Q: The target is a MarR family transcriptional regulator from Rhodococcus.

Target sequence: MVQADRDDAVMVDTLAVDRAAALVRAAVRGALTGSDLTLDQWRVVDHLASVEEATMSAISAVTLIPGPSLTRTVDRLVDAALAYRTLDSYDRRRMMVRLSARGIARHRALAPAVTAALADAFAPLAPAELRELGTLLEKLTTR

Starting minibinder: EEMTFEEDLREFERAYRQGLKNARARLRRRGIEGEGADRIIAIYHRAARKELRKEIEHHARRAR

Co-folded model of the target and the binder:
């Protein structure tokens, strides 16, 4: 049995991953100050801006927001006229969610602040290291 | 409509000002100054110009 060895997976443990995720969440939350969007609302809006529409289950899987909480989050976005629900024309049991024109505009208005906050959060990494981190995270999370 | 476009631009302007304020506050809290801070602020401005251009192009297409 080997105690914490720098050559093993022990160099990247769950606490290190948790701290990195917390860093990202804090950066985004700070960028949203004064915007009336919560972090969960931003996550949904940001995803829909990239894919145009998605089922509730697809949104839940990507954003990691559990179903009941996601329903409330989308309800809030709909109430604010930032998103709307529609039925899939081919499968009427599927609920699709899309950003409204106002939702797209809101995303555009806030995205620069999020971009800058993340750049600041990752500033200790050289540009090449940041690109490599992105590649490694995609490799790790895509199956 | 046209009022929606103007409302969206006002909303963008408000968000731009708030975002700049937040970025500067974050840099102050982290003790980041000088060239490092300037680089982050430049990233913010470039991202904002990109997004504003998209908004303008979107509305220009609808007006044609």
């Amino acid at each position: 049995m080997v105690q914490a060895d720098r050559d093993d997976a022990v160099m990247v443990d769950t606490l290190a991953v948790d701290r990195a995720a917390a860093l990202v969440r804090a950066a985004v939350r700070g960028a949203l100050t004064g915007s009336d969007l919560t972090l969960d609302q931003w996550r949904v809006v940001d995803h829909l801006a990239s894919v145009e529409e998605a089922t509730m289950s697809a949104i839940s899987a990507v954003t990691l927001i559990p179903g009941p909480s996601l329903t409330r989050t989308v309800d809030r976005l709909v109430d604010a006229a930032l998103a709307y629900r529609t039925l899939d024309s081919y499968d009427r049991r599927r609920m699709m969610v899309r950003l409204s024109a106002r939702g797209i505009a809101r995303h555009r208005a806030l995205a620069p602040a999020v971009t800058a906050a993340l750049a600041d959060a990752f500033a200790p990494l050289a540009p090449a290291e940041l690109r490599e981190l992105g590649t490694l995270l995609e490799k790790l999370t895509t199956r | 409509e046209e009022m929606t476009f103007e409302e969206d631009l006002r909303e963008f302007e408000r968000a731009y000002r708030q975002g700049l304020k937040n970025a500067r506050a974050r840099l102050r809290r982290r003790g980041i100054e000088g060239e490092g801070a300037d680089r982050i602020i430049a990233i913010y401005h470039r991202a904002a110009r990109k997004e504003l251009r998209k908004e303008i192009e979107h509305h220009a297409r609808r007006a044609r």

A: Every structure here, and every gain, loss or tie in binding, is computed rather than measured.

Q: What is your verdict on binder edit H58D: a help, a hindrance or neither?

A: A large predicted help. H58, in the binder's second helix, only grazes target R108, whereas the negatively charged aspartate forms a salt bridge with it, probably explaining the gain. Binder Q18 also meets target G34, while binder E51 leaves target A111. This variant becomes the template for further edits.

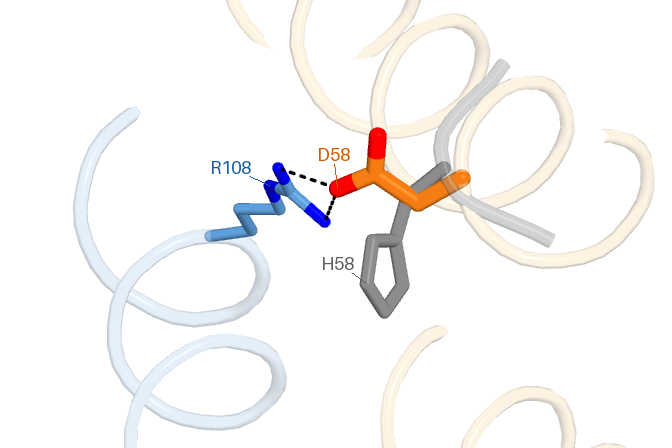
H58D beside target R108, with the old side chain gray, the new orange and the target blue. Throughout, dashed lines are the polar contacts of just the one model drawn; the text counts only contacts that most of the models share.

Q: With E55P, does the binder become less sticky?

A: Yes, it is modelled as far less sticky. Proline still touches target R108 but loses the glutamate's salt bridge, and likely distorts the second helix. Binder D8 gains a bridge to that arginine, while binder E7 loses one to target R102.

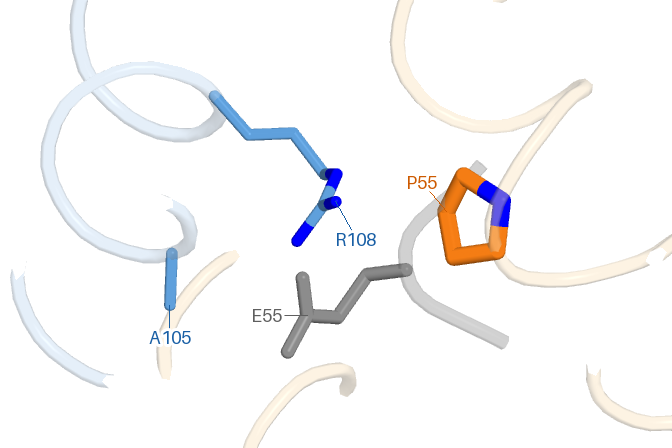
E55P beside target A105 and R108.

Q: How do E51A, E55L and D58R together change affinity?

A: They leave predicted affinity about unchanged, so the template stays. Binder positions 55 and 58 lose their bridges to target R108, and position 51 loses most of its packing. New contacts may compensate: binder D8 bridges to target R108, and binder M3 meets target R102.

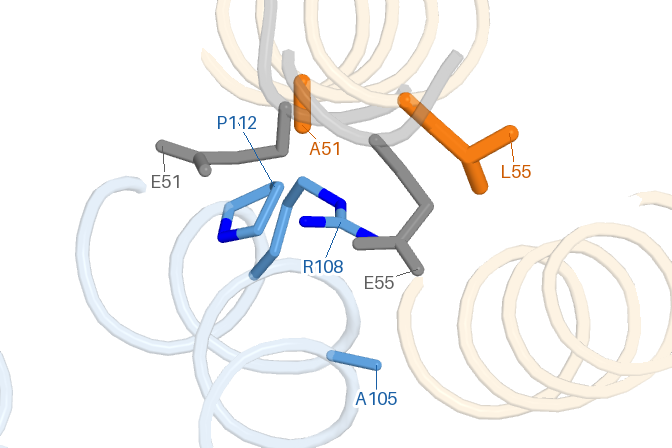
E51A and E55L beside target A105, R108 and P112.

Q: Determine whether binding rises after N22F, L27Y and E51K.

A: No, predicted binding falls sharply, and no reliable complex emerges. Phenylalanine cannot reproduce the hydrogen bonds from N22, in the binder's first helix, to the target backbone, and lysine brings positive charge near target R108. No single edit can be blamed.

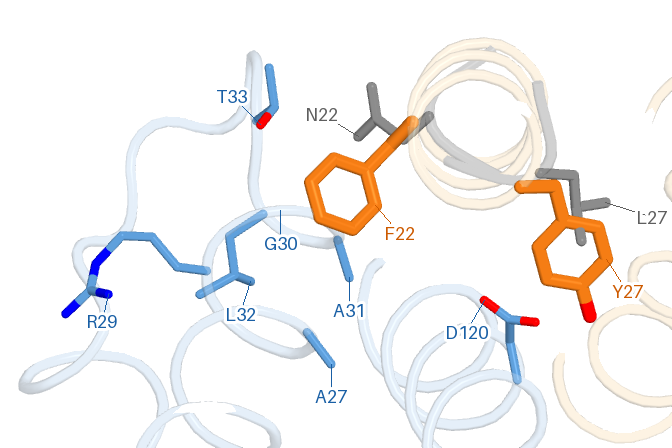
N22F and L27Y overlaid on the template's pose, near target A31, T33 and D120.

Q: Is the Y44F variant a stronger binder than the template?

A: No, it is predicted to be much weaker, with no dependable placement. The tyrosine, in the second helix, lies against target P112, A113 and A116. Only its hydroxyl is removed, and these contacts do not explain why that matters so much.

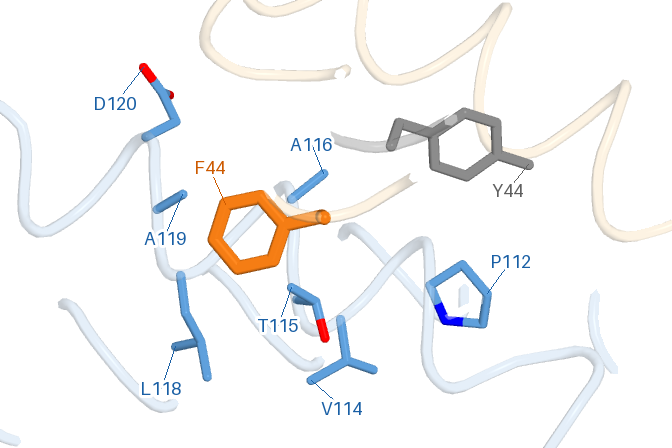
Y44F overlaid on the template's pose, near target P112 and A116.

Q: Does A23V cost anything in binding?

A: No, it gains predicted binding and joins the template. This first-helix alanine has no consistent target contact, but valine reaches target A116. Its extra nonpolar bulk plausibly fills a small gap.

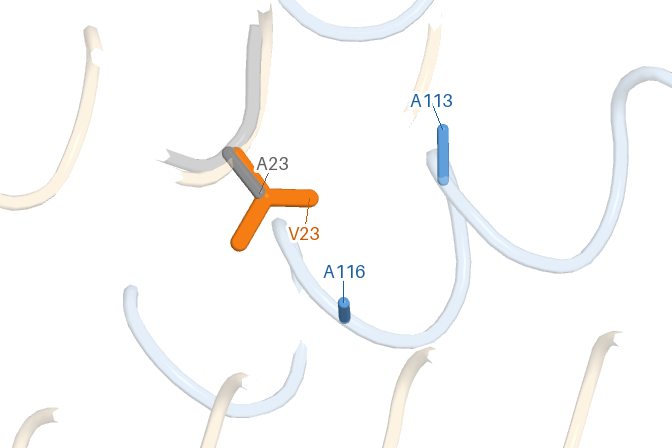
A23V beside target A113 and A116.

Q: With valine in place, is Y44F a help, a hindrance or neither?

A: A severe predicted hindrance. The template still rests its tyrosine on target P112, A113 and A116, and the variant again cannot be placed with confidence.

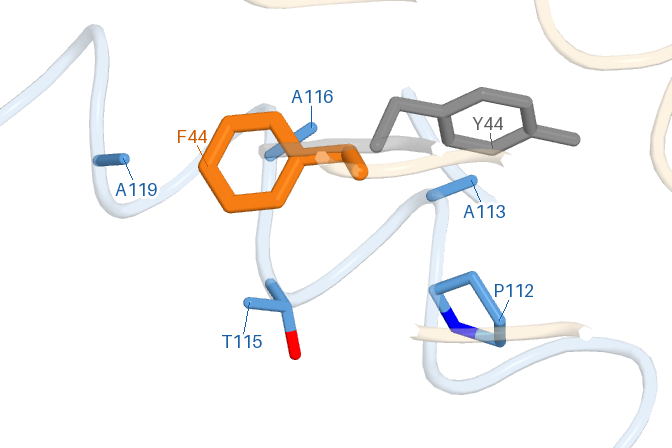
Y44F overlaid on the template's pose, near target P112, A113 and A116.

Q: Do N22L, R26Y and I43P make the binder less sticky?

A: Yes, far less in the prediction, which finds no convincing complex. The edits remove side chains that hydrogen-bond to the backbone of target A31 and T33, bridge to target D120 and touch target A119, respectively. Any of these losses, or proline bending the second helix, could be responsible.

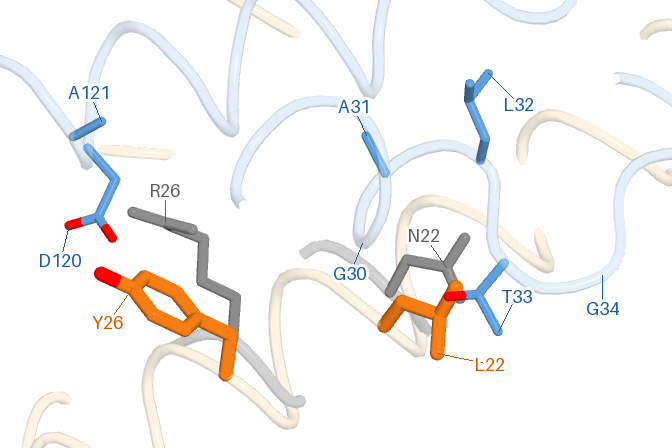
R26Y and N22L overlaid on the template's pose, near target A31, T33 and D120.

Q: How do E1D, I43L and A47S change affinity?

A: They are expected to raise it, and all enter the template. In the second helix, position 43 shifts from target A119 to T115, while position 47 keeps target P112 but leaves T115. Binder E11 adds packing against target R106. Position 1, in a loop, makes no lasting contact either way. These shifts do not clearly explain the gain.

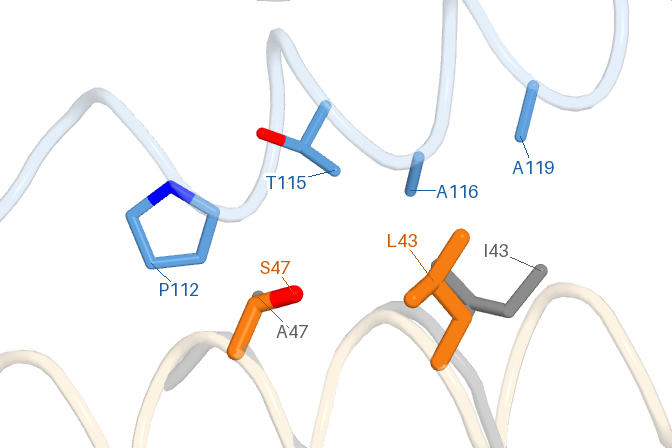
I43L and A47S beside target P112, T115 and A119.

Q: Determine whether binding rises after L43M, S47T and E51K.

A: No, computed binding falls steeply. Methionine touches target A119 instead of T115, while the other positions keep their partners. Lysine may be repelled by target R108, but its effect is not isolated.

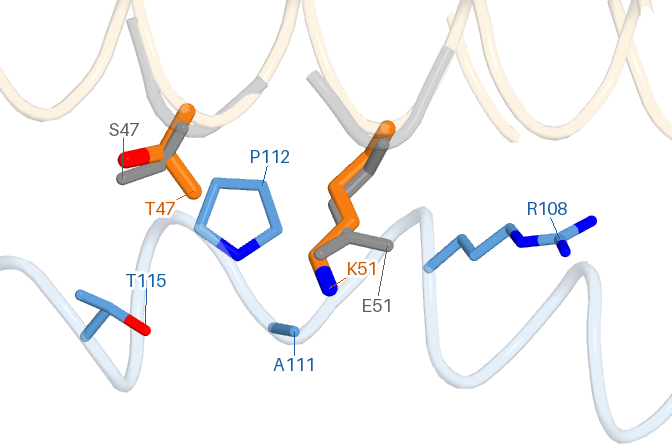
E51K and S47T beside target R108 and P112.

Q: Is the R26N variant stronger than the template?

A: No, it is modelled as weaker. This first-helix arginine lies against target A27, A117 and D120, forming a salt bridge with the last. The shorter, neutral asparagine offers just a hydrogen bond to that aspartate, and binder V23 loses contact with target A116.

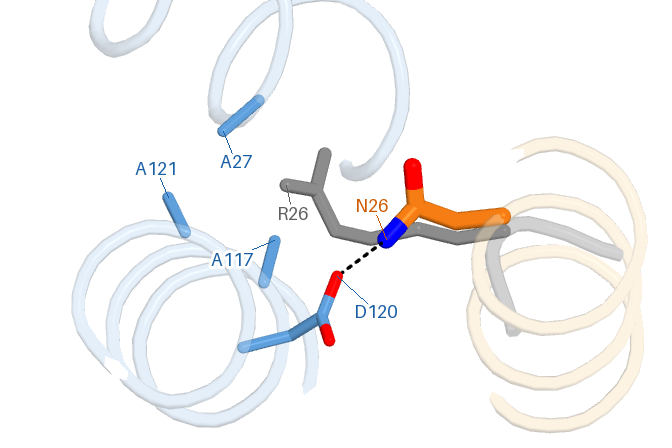
R26N beside target A27, A117 and D120.

Q: Do F12Y, V23P and L27V cost any binding?

A: Yes, much predicted binding is lost, and the binder's placement becomes uncertain. In the template, these first-helix positions touch target R108 and A109, A116, and D120, respectively. Proline disrupting the helix is a plausible but unproven cause.

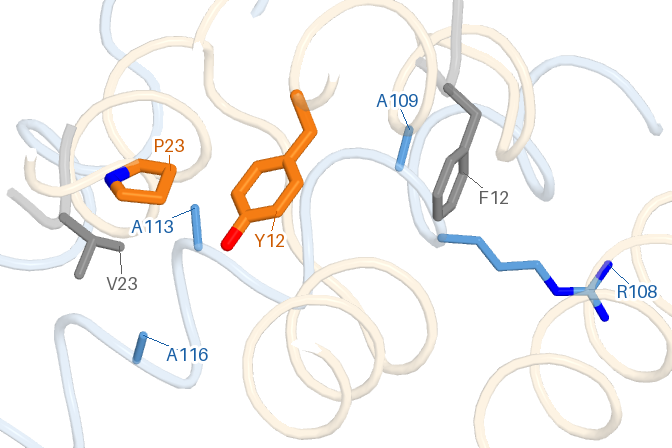
F12Y and V23P overlaid on the template's pose, near target R108, A109 and A116.

Q: What is your verdict on Y44F in the current template?

A: A major predicted hindrance, again without a trustworthy complex. The nearby edits at binder positions 43 and 47 do not make phenylalanine a workable substitute against target P112, A113 and A116.

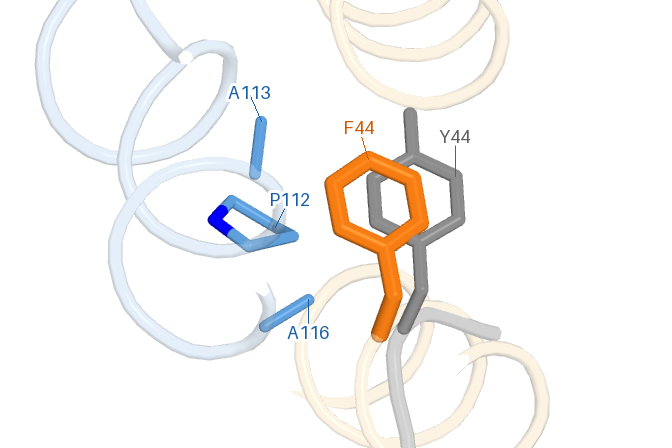
Y44F overlaid on the template's pose, near target P112, A113 and A116.

Q: With F12L, A48P and E51A, is the binder less sticky?

A: Yes, it is computed to be far less sticky, with no settled placement. The replaced side chains together cover target R108, A109 and P112. Smaller residues may thin that packing, and proline may kink the second helix.

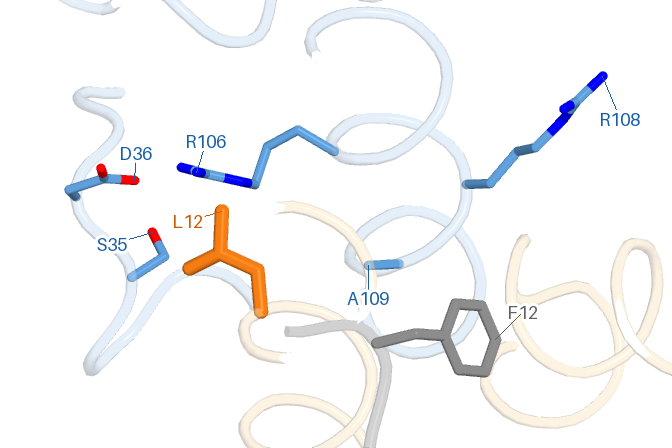
F12L overlaid on the template's pose, near target R108 and A109.

Q: How do F12R, I40T and E55Q change affinity?

A: They lower predicted affinity. Position 12 loses its packing against target R108, position 40 keeps target A116 but loses A119 and D120, and glutamine gives up the bridge to target R108. Binder E51 gains a bridge there, apparently without making up the difference.

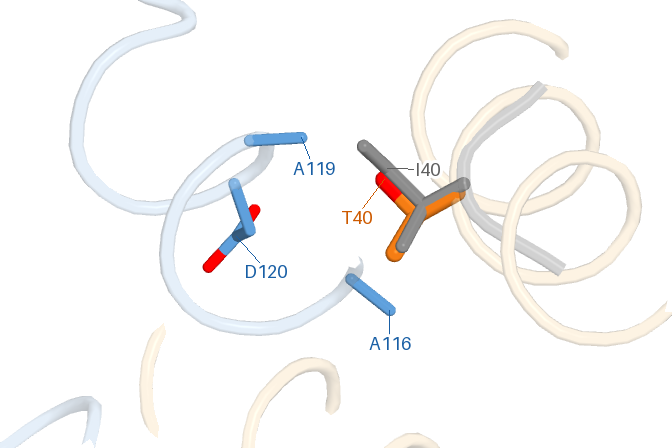
I40T beside target A116, A119 and D120.

Q: Determine whether binding rises after A48S.

A: No, modelled binding drops greatly, leaving no reliable complex. This second-helix alanine sits against target P112, where a hydroxyl may be too polar or too crowded.

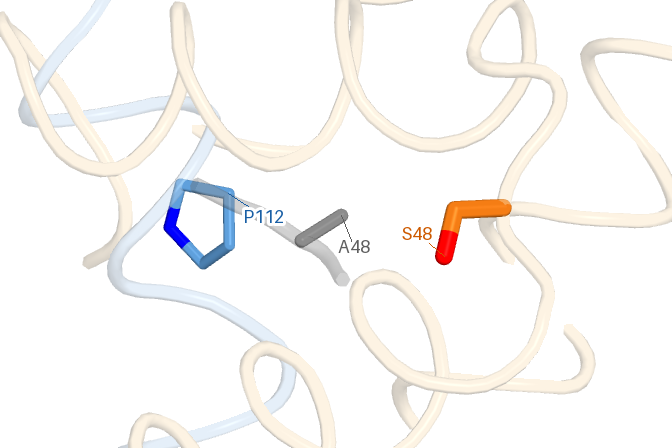
A48S overlaid on the template's pose, near target P112.

Q: Is the D58N variant stronger than the template?

A: No, it is predicted to be weaker. Asparagine is about the same size but uncharged, and the salt bridge to target R108 fades to a glancing contact. This suggests that charge is what counts here.

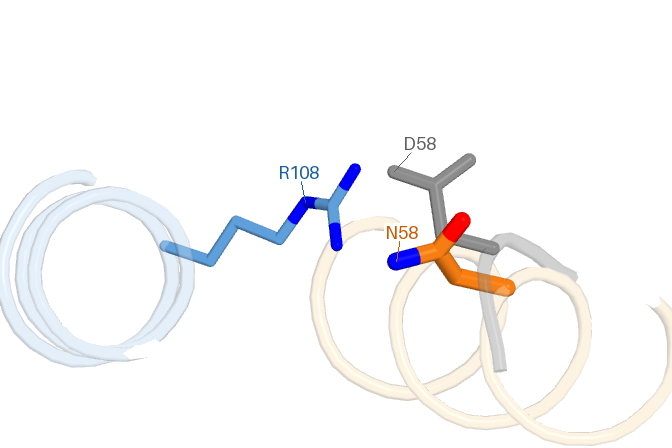
D58N beside target R108.

Q: Does Y44L cost anything in binding?

A: Yes, the predicted loss is large, with no credible bound arrangement. Leucine may cover target P112, A113 and A116 poorly, but since phenylalanine also fares badly, losing the ring cannot be the whole explanation.

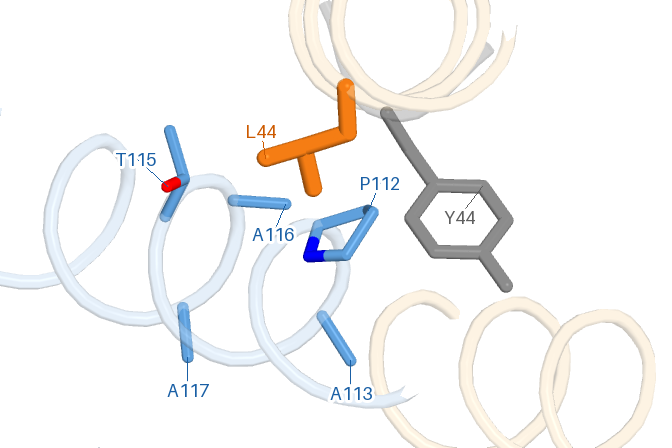
Y44L overlaid on the template's pose, near target P112, A113 and A116.

Q: Is R26E a help, a hindrance or neither?

A: A large predicted hindrance. The salt bridge to target D120 gives way to neighbouring negative charges, and binder V23 loses target A116. Repulsion would explain why glutamate fares worse than neutral asparagine.

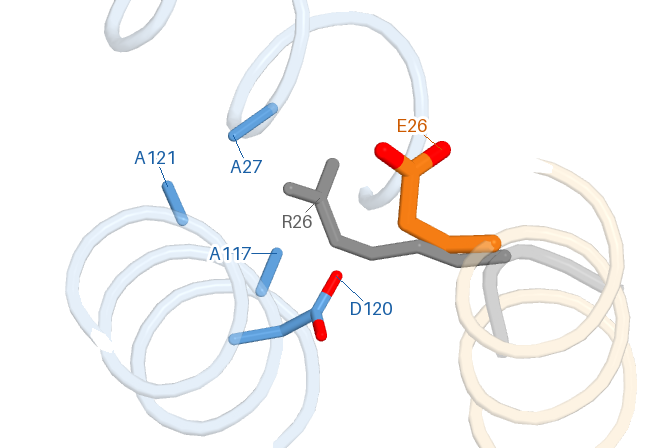
R26E beside target A27, A117 and D120.

Q: Which design is best overall?

A: The template carrying E1D, A23V, I43L, A47S and H58D. It is predicted to bind far better than the start, with a confidently modelled interface.

Final sequence: DEMTFEEDLREFERAYRQGLKNVRARLRRRGIEGEGADRIIALYHRSARKELRKEIEDHARRAR

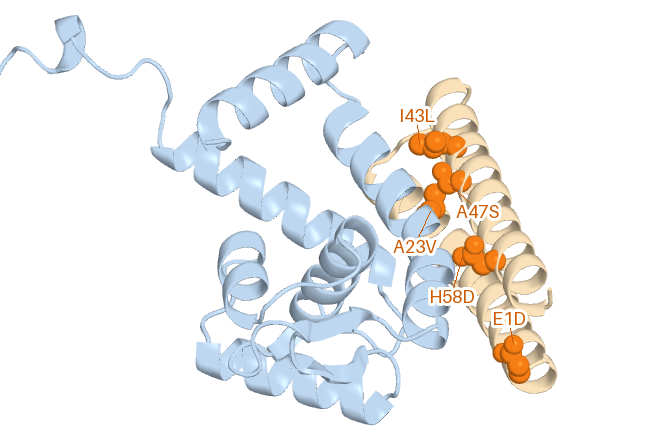
The final complex, with the target pale blue, the binder pale orange and side chains differing from the start as orange spheres.

Q: What does this target want from a binder?

A: The predictions favor close packing flanked by complementary charges. Against the target's alanine-rich helical surface around P112 and A116, they prefer binder tyrosine at 44, alanine at 48 and valine at 23. Binder F12, I40, L43 and S47 extend that packing, though their individual contributions are unresolved.

On one flank, they favor acidic binder residues: E55 and D58 for target R108, E7 and D8 for target R102, and E11 for target R106. On the other, binder R26 and R30 pair with target D120, while binder N22 hydrogen-bonds to the backbone of target A31 and T33.

They disfavor neutralizing binder positions 26 or 58, reversing the charge at 26, and even the modest edits Y44F and A48S. Every variant with a new helical proline or with E51K also fares much worse in the predictions, though most carry other edits too.